Let's begin with an antibody Fv and its target, an anti-sigma factor antagonist from Bacillota.

Here is the target: MEINAKSADRKLLLELSGEIDHHGARDALRELELAVDAALPARLVLDMTGVTFMDSSGIALILRAQQRMQLLDGSVLVCNVPPQARRVLDAAGVGRLVTIR

And here is the starting design: VH: QVQLVQSGAEVKKPGASVKVSCKASGYTFTDYEINWMRQAPGQGLEWMGWIIPDVGYTTYADKFQGRVTFTLDTSISTAYMELSRLRSDDTAVYYCARIPLYLSPVNAFDIWGQGTLVTVSS VL: DVVMTQSPLSLPVTLGQPASISCRSSQSLDVSPGISSLHWYLQKPGQSPQLLIYEGSNRASGVPDRFSGSGSGTDFTLKISRVEAEDVGVYYCMQDYLNPYTFGQGTKLEIK

A model of the two together, with the target as the first chain:
Amino acid sequence: MEINAKSADRKLLLELSGEIDHHGARDALRELELAVDAALPARLVLDMTGVTFMDSSGIALILRAQQRMQLLDGSVLVCNVPPQARRVLDAAGVGRLVTIR
Amino acid sequence: QVQLVQSGAEVKKPGASVKVSCKASGYTFTDYEINWMRQAPGQGLEWMGWIIPDVGYTTYADKFQGRVTFTLDTSISTAYMELSRLRSDDTAVYYCARIPLYLSPVNAFDIWGQGTLVTVSS
Amino acid sequence: DVVMTQSPLSLPVTLGQPASISCRSSQSLDVSPGISSLHWYLQKPGQSPQLLIYEGSNRASGVPDRFSGSGSGTDFTLKISRVEAEDVGVYYCMQDYLNPYTFGQGTKLEIK
Repeated sequence: MEINAKSADRKLLLELSGEIDHHGARDALRELELAVDAALPARLVLDMTGVTFMDSSGIALILRAQQRMQLLDGSVLVCNVPPQARRVLDAAGVGRLVTIR
Repeated sequence: QVQLVQSGAEVKKPGASVKVSCKASGYTFTDYEINWMRQAPGQGLEWMGWIIPDVGYTTYADKFQGRVTFTLDTSISTAYMELSRLRSDDTAVYYCARIPLYLSPVNAFDIWGQGTLVTVSS
Repeated sequence: DVVMTQSPLSLPVTLGQPASISCRSSQSLDVSPGISSLHWYLQKPGQSPQLLIYEGSNRASGVPDRFSGSGSGTDFTLKISRVEAEDVGVYYCMQDYLNPYTFGQGTKLEIK
């Protein structure tokens, strides 16, 4: 599980890649929170193009990101979701809380 | 009035590039993503990708990766699509359309530009 | 890619009669109960597409109630209860569930 961060103009892009599972989720969450705290963005984009697998740990990661951004009065977009991960997010109703593209 | 107004028709030779503009008015430009579609004469619609004005982030359909570029000028609420190394089968009407970036009651292309005919002829 | 298959491709209809257009996807488009990432657009002659139905069954603003959308999973239907002259054009179903977004081939509705 890898995160590549790009920040500009109160916008934070996190490019996620690899498998999002219980093995890597804790480190990924910590890395995400550090990036958000450093940038204090108004907009967070989670780009999932490189994600090859996701389980319920990925749901927790995205919900924590949304929670964090809610405290900053900002927004979260999840984009480029692969088919397997999309079904996991749909089963959990994540689209009710964040925009999925 | 909410609208997307596109630049006028273009005639190009094979190998050239074209840049189509899409100017938004009547709404907050950064609250919507801009999607680009095209329609060859007598054919159906084909999605080319999107750009998110709020963050400047882009996604391109694989078919166009490497030939298409989406850009913005947020100061004039305008999105641009540039297609390079044009071929005769790129002859089409090109459309921009908007969809809400954030949670909204209507999550679909509710406003489309009028279309821009690009003709590529040898 | 999600393949969208419309039927029929050509639909001649007598004024005042009902019309029905089928759209089938190669995989489920359901996001949640009652919500599918499936939309219907009408392209009238010489015009850009316009939104008719979004998320399976919701009419867009200004769309007459003679238009209705139904279906779920992989099978969707657009119905017009009584066809009027202004309904002439090409109808497209479209999915935005997964990249790339894809359209059906279109159904050309004509008055016979």

Every structure and outcome I describe is computed, and none has been confirmed by experiment. Binder residues are marked HC or LC, for heavy or light chain, and numbered sequentially along each chain; unmarked residues belong to the target.

The heavy chain lies across the target's strands. Its CDR-H2 covers a hydrophobic patch of L13, V45, L77 and C79, while HC D54 forms a salt bridge with R43, and HC E33 another with R101. CDR-H3 reaches L97 and T99, and the light chain's CDR-L3 meets the helical residues P83, R86 and D90. Each trial mutates the best design so far, which I'll call the template.

## Trial 1: LC D30R and LC N99L

LC D30, in CDR-L1, grazes D90, and LC N99, in CDR-L3, hydrogen-bonds to N80. I'd call this pair a loser for predicted binding, so we keep the template. The arginine only brushes R87 and D90, and the leucine rests against N80 without the hydrogen bond. That loss, or a positive charge near R87, could be responsible.

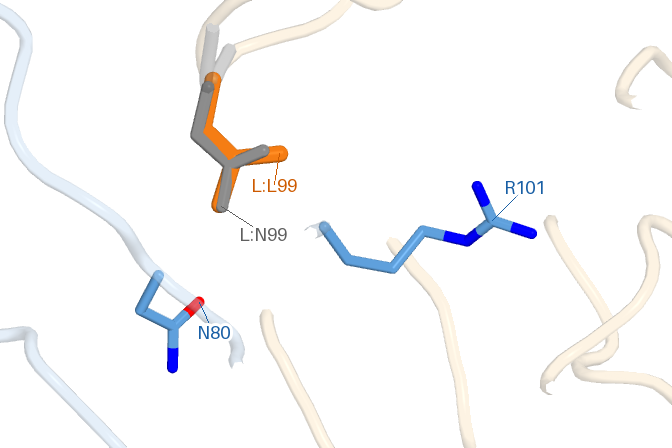
Here is LC N99L with N80 and R101, the old side chain in gray, the new in orange and target residues in blue. These views use one predicted model apiece and draw its polar contacts as dashes; the description keeps to bonds found in a majority of the models.

## Trial 2: LC V31T

LC V31, in CDR-L1, makes glancing contact with R86 and D90. The binder bearing LC V31T is predicted to stick about as well as the template, which stays. Threonine is similar in size and just as peripheral, so its hydroxyl probably finds little to do.

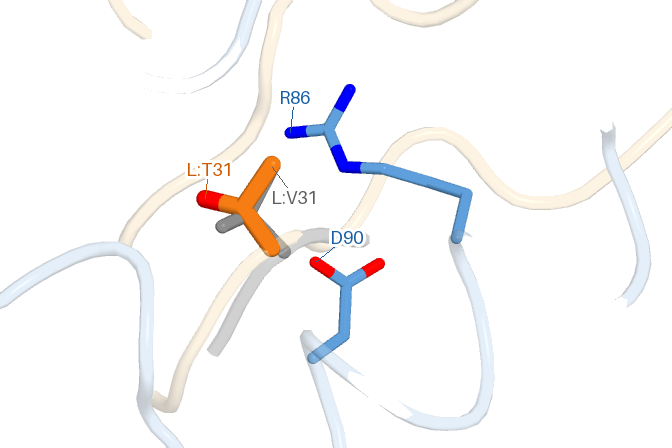
LC V31T is shown with R86 and D90.

## Trial 3: HC Y57L and LC L98D

HC Y57, in CDR-H2, lies against L13, D47 and C79 and hydrogen-bonds to D47. LC L98, in CDR-L3, rests on P83 and R86. Relative to the template, the pair seems to strongly disfavor complex formation in the prediction, and we drop it. No reliable pose emerges, so I can only suggest that losing the tyrosine's contacts, putting charge at a packing site, or both, does the damage.

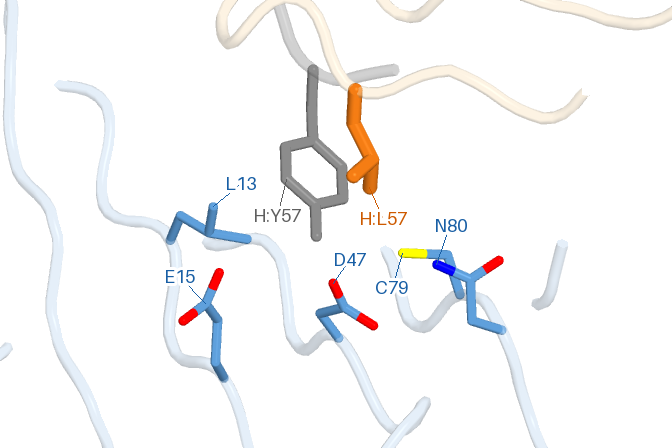
HC Y57L appears with L13, E15, D47, C79 and N80.

## Trial 4: HC L103Q and LC V31T

HC L103, in CDR-H3, packs against L97, while LC V31 skims R86 and D90. Judged against the template, the pair confers improved predicted binding, and both mutations carry forward. The glutamine lightly touches G95, R96 and T99, the threonine keeps the valine's faint contacts, and HC Y57 gains a hydrogen bond to N80. Since LC V31T alone is neutral, the glutamine probably drives the gain, perhaps because an amide suits the backbone along this stretch.

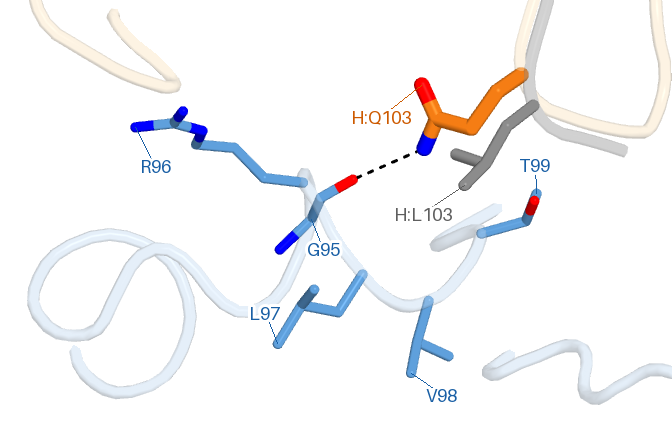
HC L103Q is shown with the target's G95 through T99.

## Trial 5: HC Y57K and LC S37A

HC Y57 now contacts L13, V45, D47 and C79 and hydrogen-bonds to D47 and N80. LC S37, in CDR-L1, has no lasting contact. I'd call these mutations predicted losers as a pair, and we leave them behind. The lysine forms salt bridges with E15 and D47, while the alanine stays off the target. The bridges may not repay the lost ring, though we can't yet separate the mutations.

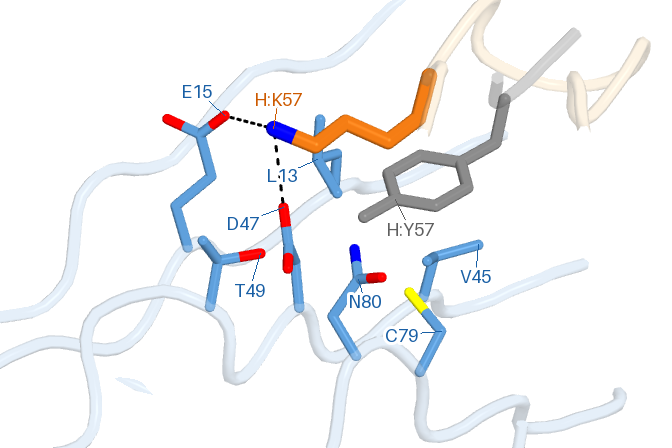
HC Y57K appears among target residues including L13, E15, D47 and C79.

## Trial 6: HC V55I

HC V55, in CDR-H2, nestles against K11, R43 and V45. With isoleucine there, the binder is expected to stick less well than the template, so valine stays. Isoleucine keeps K11 and V45 but loses R43. Despite new salt bridges nearby, the extra methyl group may disturb a close fit.

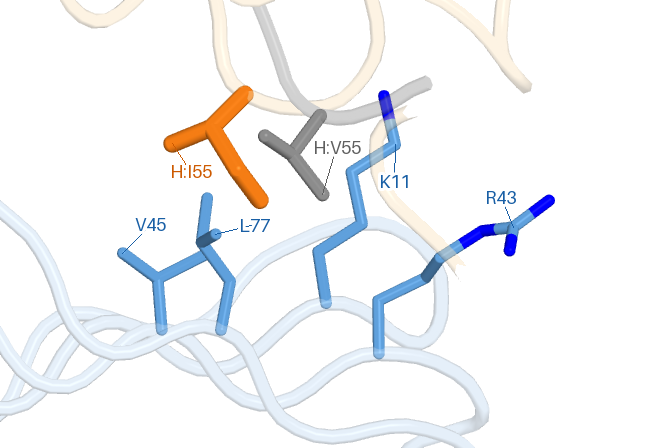
HC V55I is shown with K11, R43, V45 and L77.

## Trial 7: HC D54S and LC L98I

HC D54, in CDR-H2, packs and pairs charges with R43 and makes a backbone hydrogen bond with K11. LC L98 sits on P83 and R86. Relative to the template, the modelled complex is far less favorable, and neither mutation stays. The serine hydrogen-bonds to D9 and touches K11, the isoleucine holds only P83, and HC V55 and HC L101 lose packing on the strands. The missing salt bridge and the altered branching at LC 98 are both plausible causes.

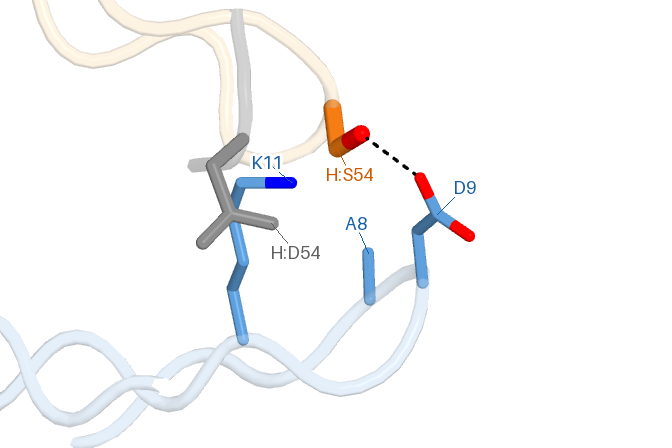
HC D54S appears with A8, D9 and K11, the old binder laid onto the new pose.

## Trial 8: HC E33W

HC E33, in CDR-H1, forms a salt bridge with R101. Judged against the template, tryptophan confers greatly diminished computed binding, and we discard it. Its ring lies against L77 and R101, but the bridge is gone, as is HC Y57's hydrogen bond to N80. I suspect the bulk adds to the cost of losing the charge.

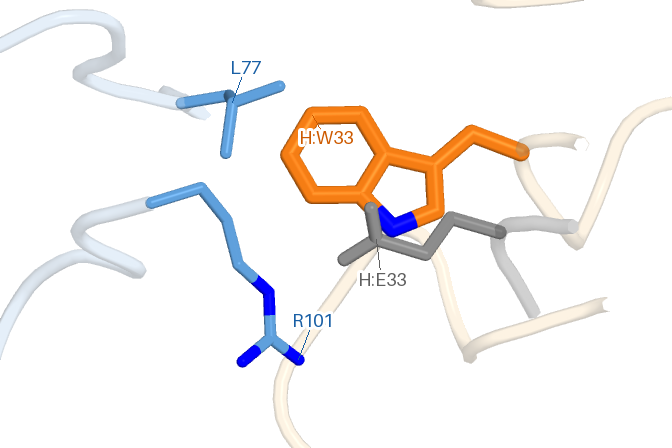
HC E33W is shown with L77 and R101.

## Trial 9: HC Y57K

Now we replace HC Y57 alone, with its packing around L13, V45 and C79 and its hydrogen bonds to D47 and N80. I'd call this a loser for predicted binding, and the template stands. Lysine again bridges to E15 and D47. So trial 5's loss doesn't require LC S37A; in this template, the tyrosine's contacts are apparently worth more than the charge pairing.

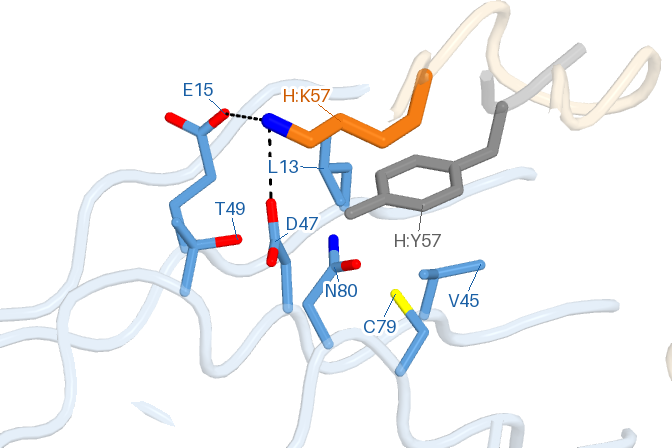
HC Y57K is drawn with neighbors including E15, V45, D47 and N80.

## Trial 10: HC P100W and LC L98D

HC P100, in CDR-H3, just reaches R101, and LC L98 packs against P83 and R86. The binder bearing both mutations is predicted to stick far worse than the template, which we retain. There is no trustworthy pose to inspect. LC L98D is suspect, being shared with trial 3, but exchanging proline for tryptophan could also reshape CDR-H3.

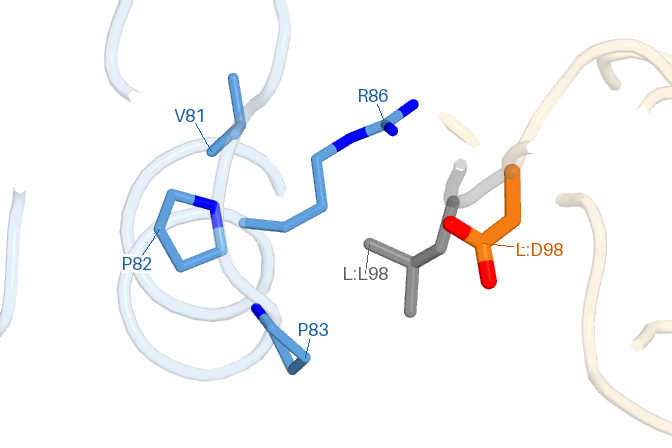
LC L98D appears with V81, P82, P83 and R86.

## Trial 11: HC E33I

We return to HC E33 and its salt bridge with R101. Relative to the template, isoleucine is predicted to disfavor complex formation, so glutamate stays. The new side chain packs against R101, while HC V55 loses R43 and V45, and HC Y57 loses N80. Nonpolar contact apparently doesn't make up for those losses here.

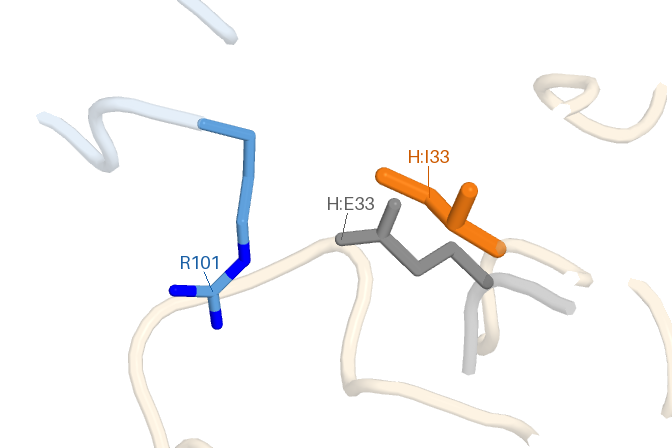
HC E33I is shown with R101.

## Trial 12: HC E33I and HC L101A

HC E33 pairs with R101, and HC L101, in CDR-H3, leans on L77. Judged against the template, these mutations confer improved modelled binding, and both carry forward. The isoleucine again packs against R101, the alanine only skims L77 and T99, and R43 gains contacts with HC D31 and HC Y102.

Compare trial 11: adding HC L101A turns a loss into a gain, perhaps by giving the loops room to settle. We never see the alanine alone, so we can't say whether it needs the isoleucine.

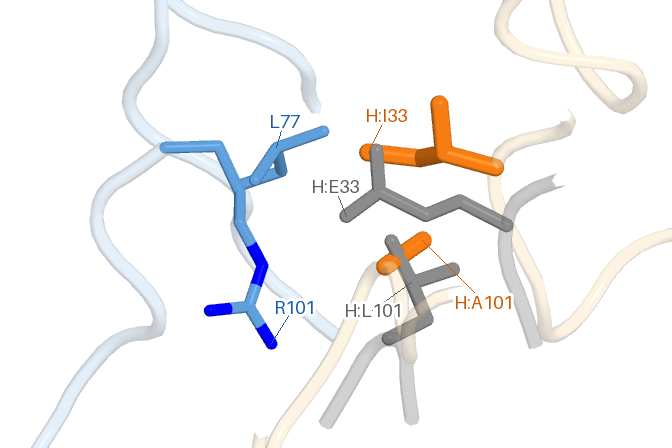
HC L101A and HC E33I appear with L77 and R101.

## Trial 13: LC G34D

LC G34, in CDR-L1, makes no consistent contact with the target. I'd call LC G34D neutral for predicted binding, and the template is unchanged. The aspartate finds no steady partner either, probably because it sits too far away.

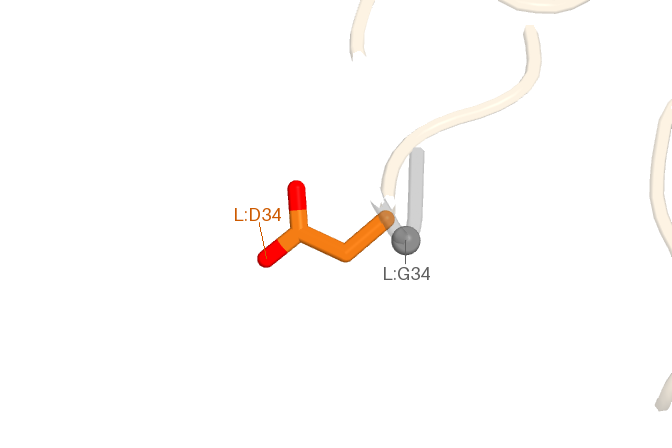
LC G34D is shown with no target residue close enough to draw.

## Trial 14: HC I33Y and HC D54E

HC I33 rests on R101, while HC D54 touches K11 and shares a backbone hydrogen bond with it. The binder bearing this pair is expected to stick far worse than the template, so we drop both. The tyrosine packs against L77 instead, and the glutamate bridges to K11. HC W50, HC I52 and HC V55 all lose packing, suggesting that one or both larger side chains displace CDR-H2.

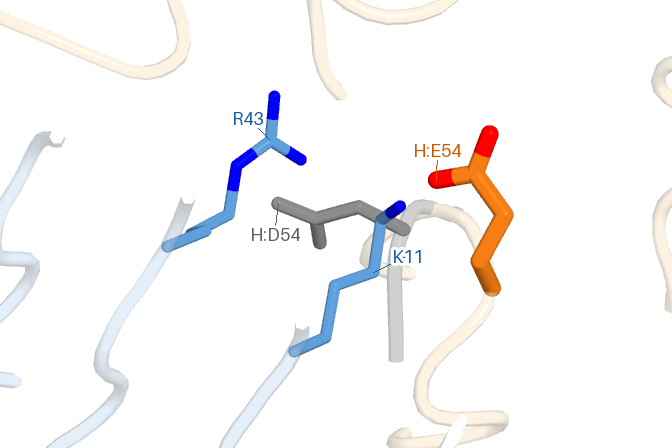
HC D54E appears with K11 and R43.

## Trial 15: HC Y57K

In the current template, HC Y57 contacts L13 and D47 and hydrogen-bonds to D47. Relative to that template, lysine seems to favor complex formation in the prediction, and we keep it. It bridges to E15 and D47, while HC I52 picks up C79 and HC V55 picks up L13.

Those same bridges accompany losses in trials 5 and 9. What differs is the background, which now includes HC E33I and HC L101A. My reading is that the tyrosine has less to give up here, and its neighbors can cover the hydrophobic surface it leaves.

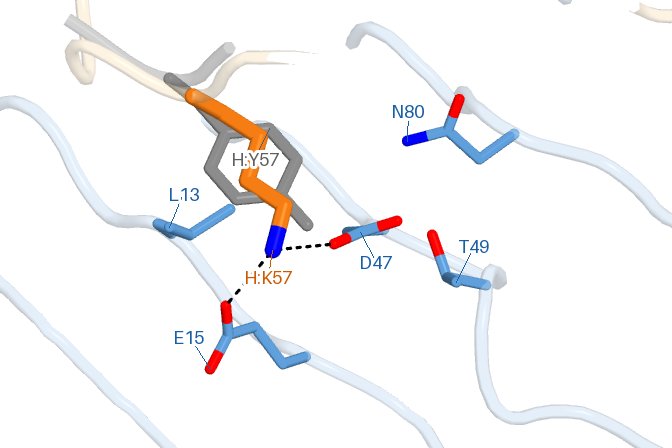
HC Y57K is shown with L13, E15, D47, T49 and N80.

## What the predictions favor

The best design carries HC E33I, HC Y57K, HC L101A, HC L103Q and LC V31T. It is predicted to bind far better than the start, with a confidently modelled interface.

Here is its sequence: VH: QVQLVQSGAEVKKPGASVKVSCKASGYTFTDYIINWMRQAPGQGLEWMGWIIPDVGKTTYADKFQGRVTFTLDTSISTAYMELSRLRSDDTAVYYCARIPAYQSPVNAFDIWGQGTLVTVSS VL: DVVMTQSPLSLPVTLGQPASISCRSSQSLDTSPGISSLHWYLQKPGQSPQLLIYEGSNRASGVPDRFSGSGSGTDFTLKISRVEAEDVGVYYCMQDYLNPYTFGQGTKLEIK

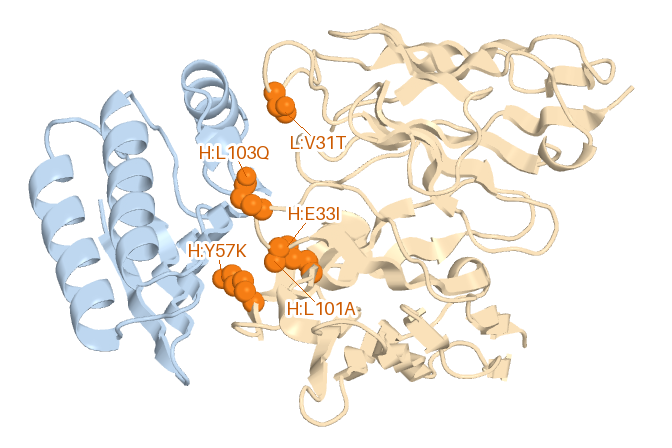
The whole final complex shows the target in pale blue, the binder in pale orange and the side chains that differ from the start as orange spheres.

So what does this target want? The predictions favor a hydrophobic center ringed by complementary charges. HC I52 and HC V55 cover L13, V45, L77 and C79, with the aromatic HC Y102 alongside. The acidic HC D31 and HC D54 meet R43, the latter also reaching K11, and HC K57 pairs with E15 and D47. Around R101, HC I33, HC W50 and HC I99 supply packing. Context matters, though: isoleucine at HC 33 and lysine at HC 57 are favored only in designs with the small alanine at HC 101.

At the edges, the predictions favor a polar HC Q103, which in the final model hydrogen-bonds to T99 and the backbone of G95 and V98. HC T59 and LC N99 offer hydrogen bonds to N80, while the aromatic LC Y97 and nonpolar LC L98 hold the helix around R86.

They argue against large aromatics at HC 33 and isoleucine at HC 55. Replacing HC D54, HC P100, LC L98 or LC N99 also looks risky, although that evidence comes only from paired mutations. And the single mutations at LC 31 and LC 34, which scarcely engage the target, offer no predicted gain.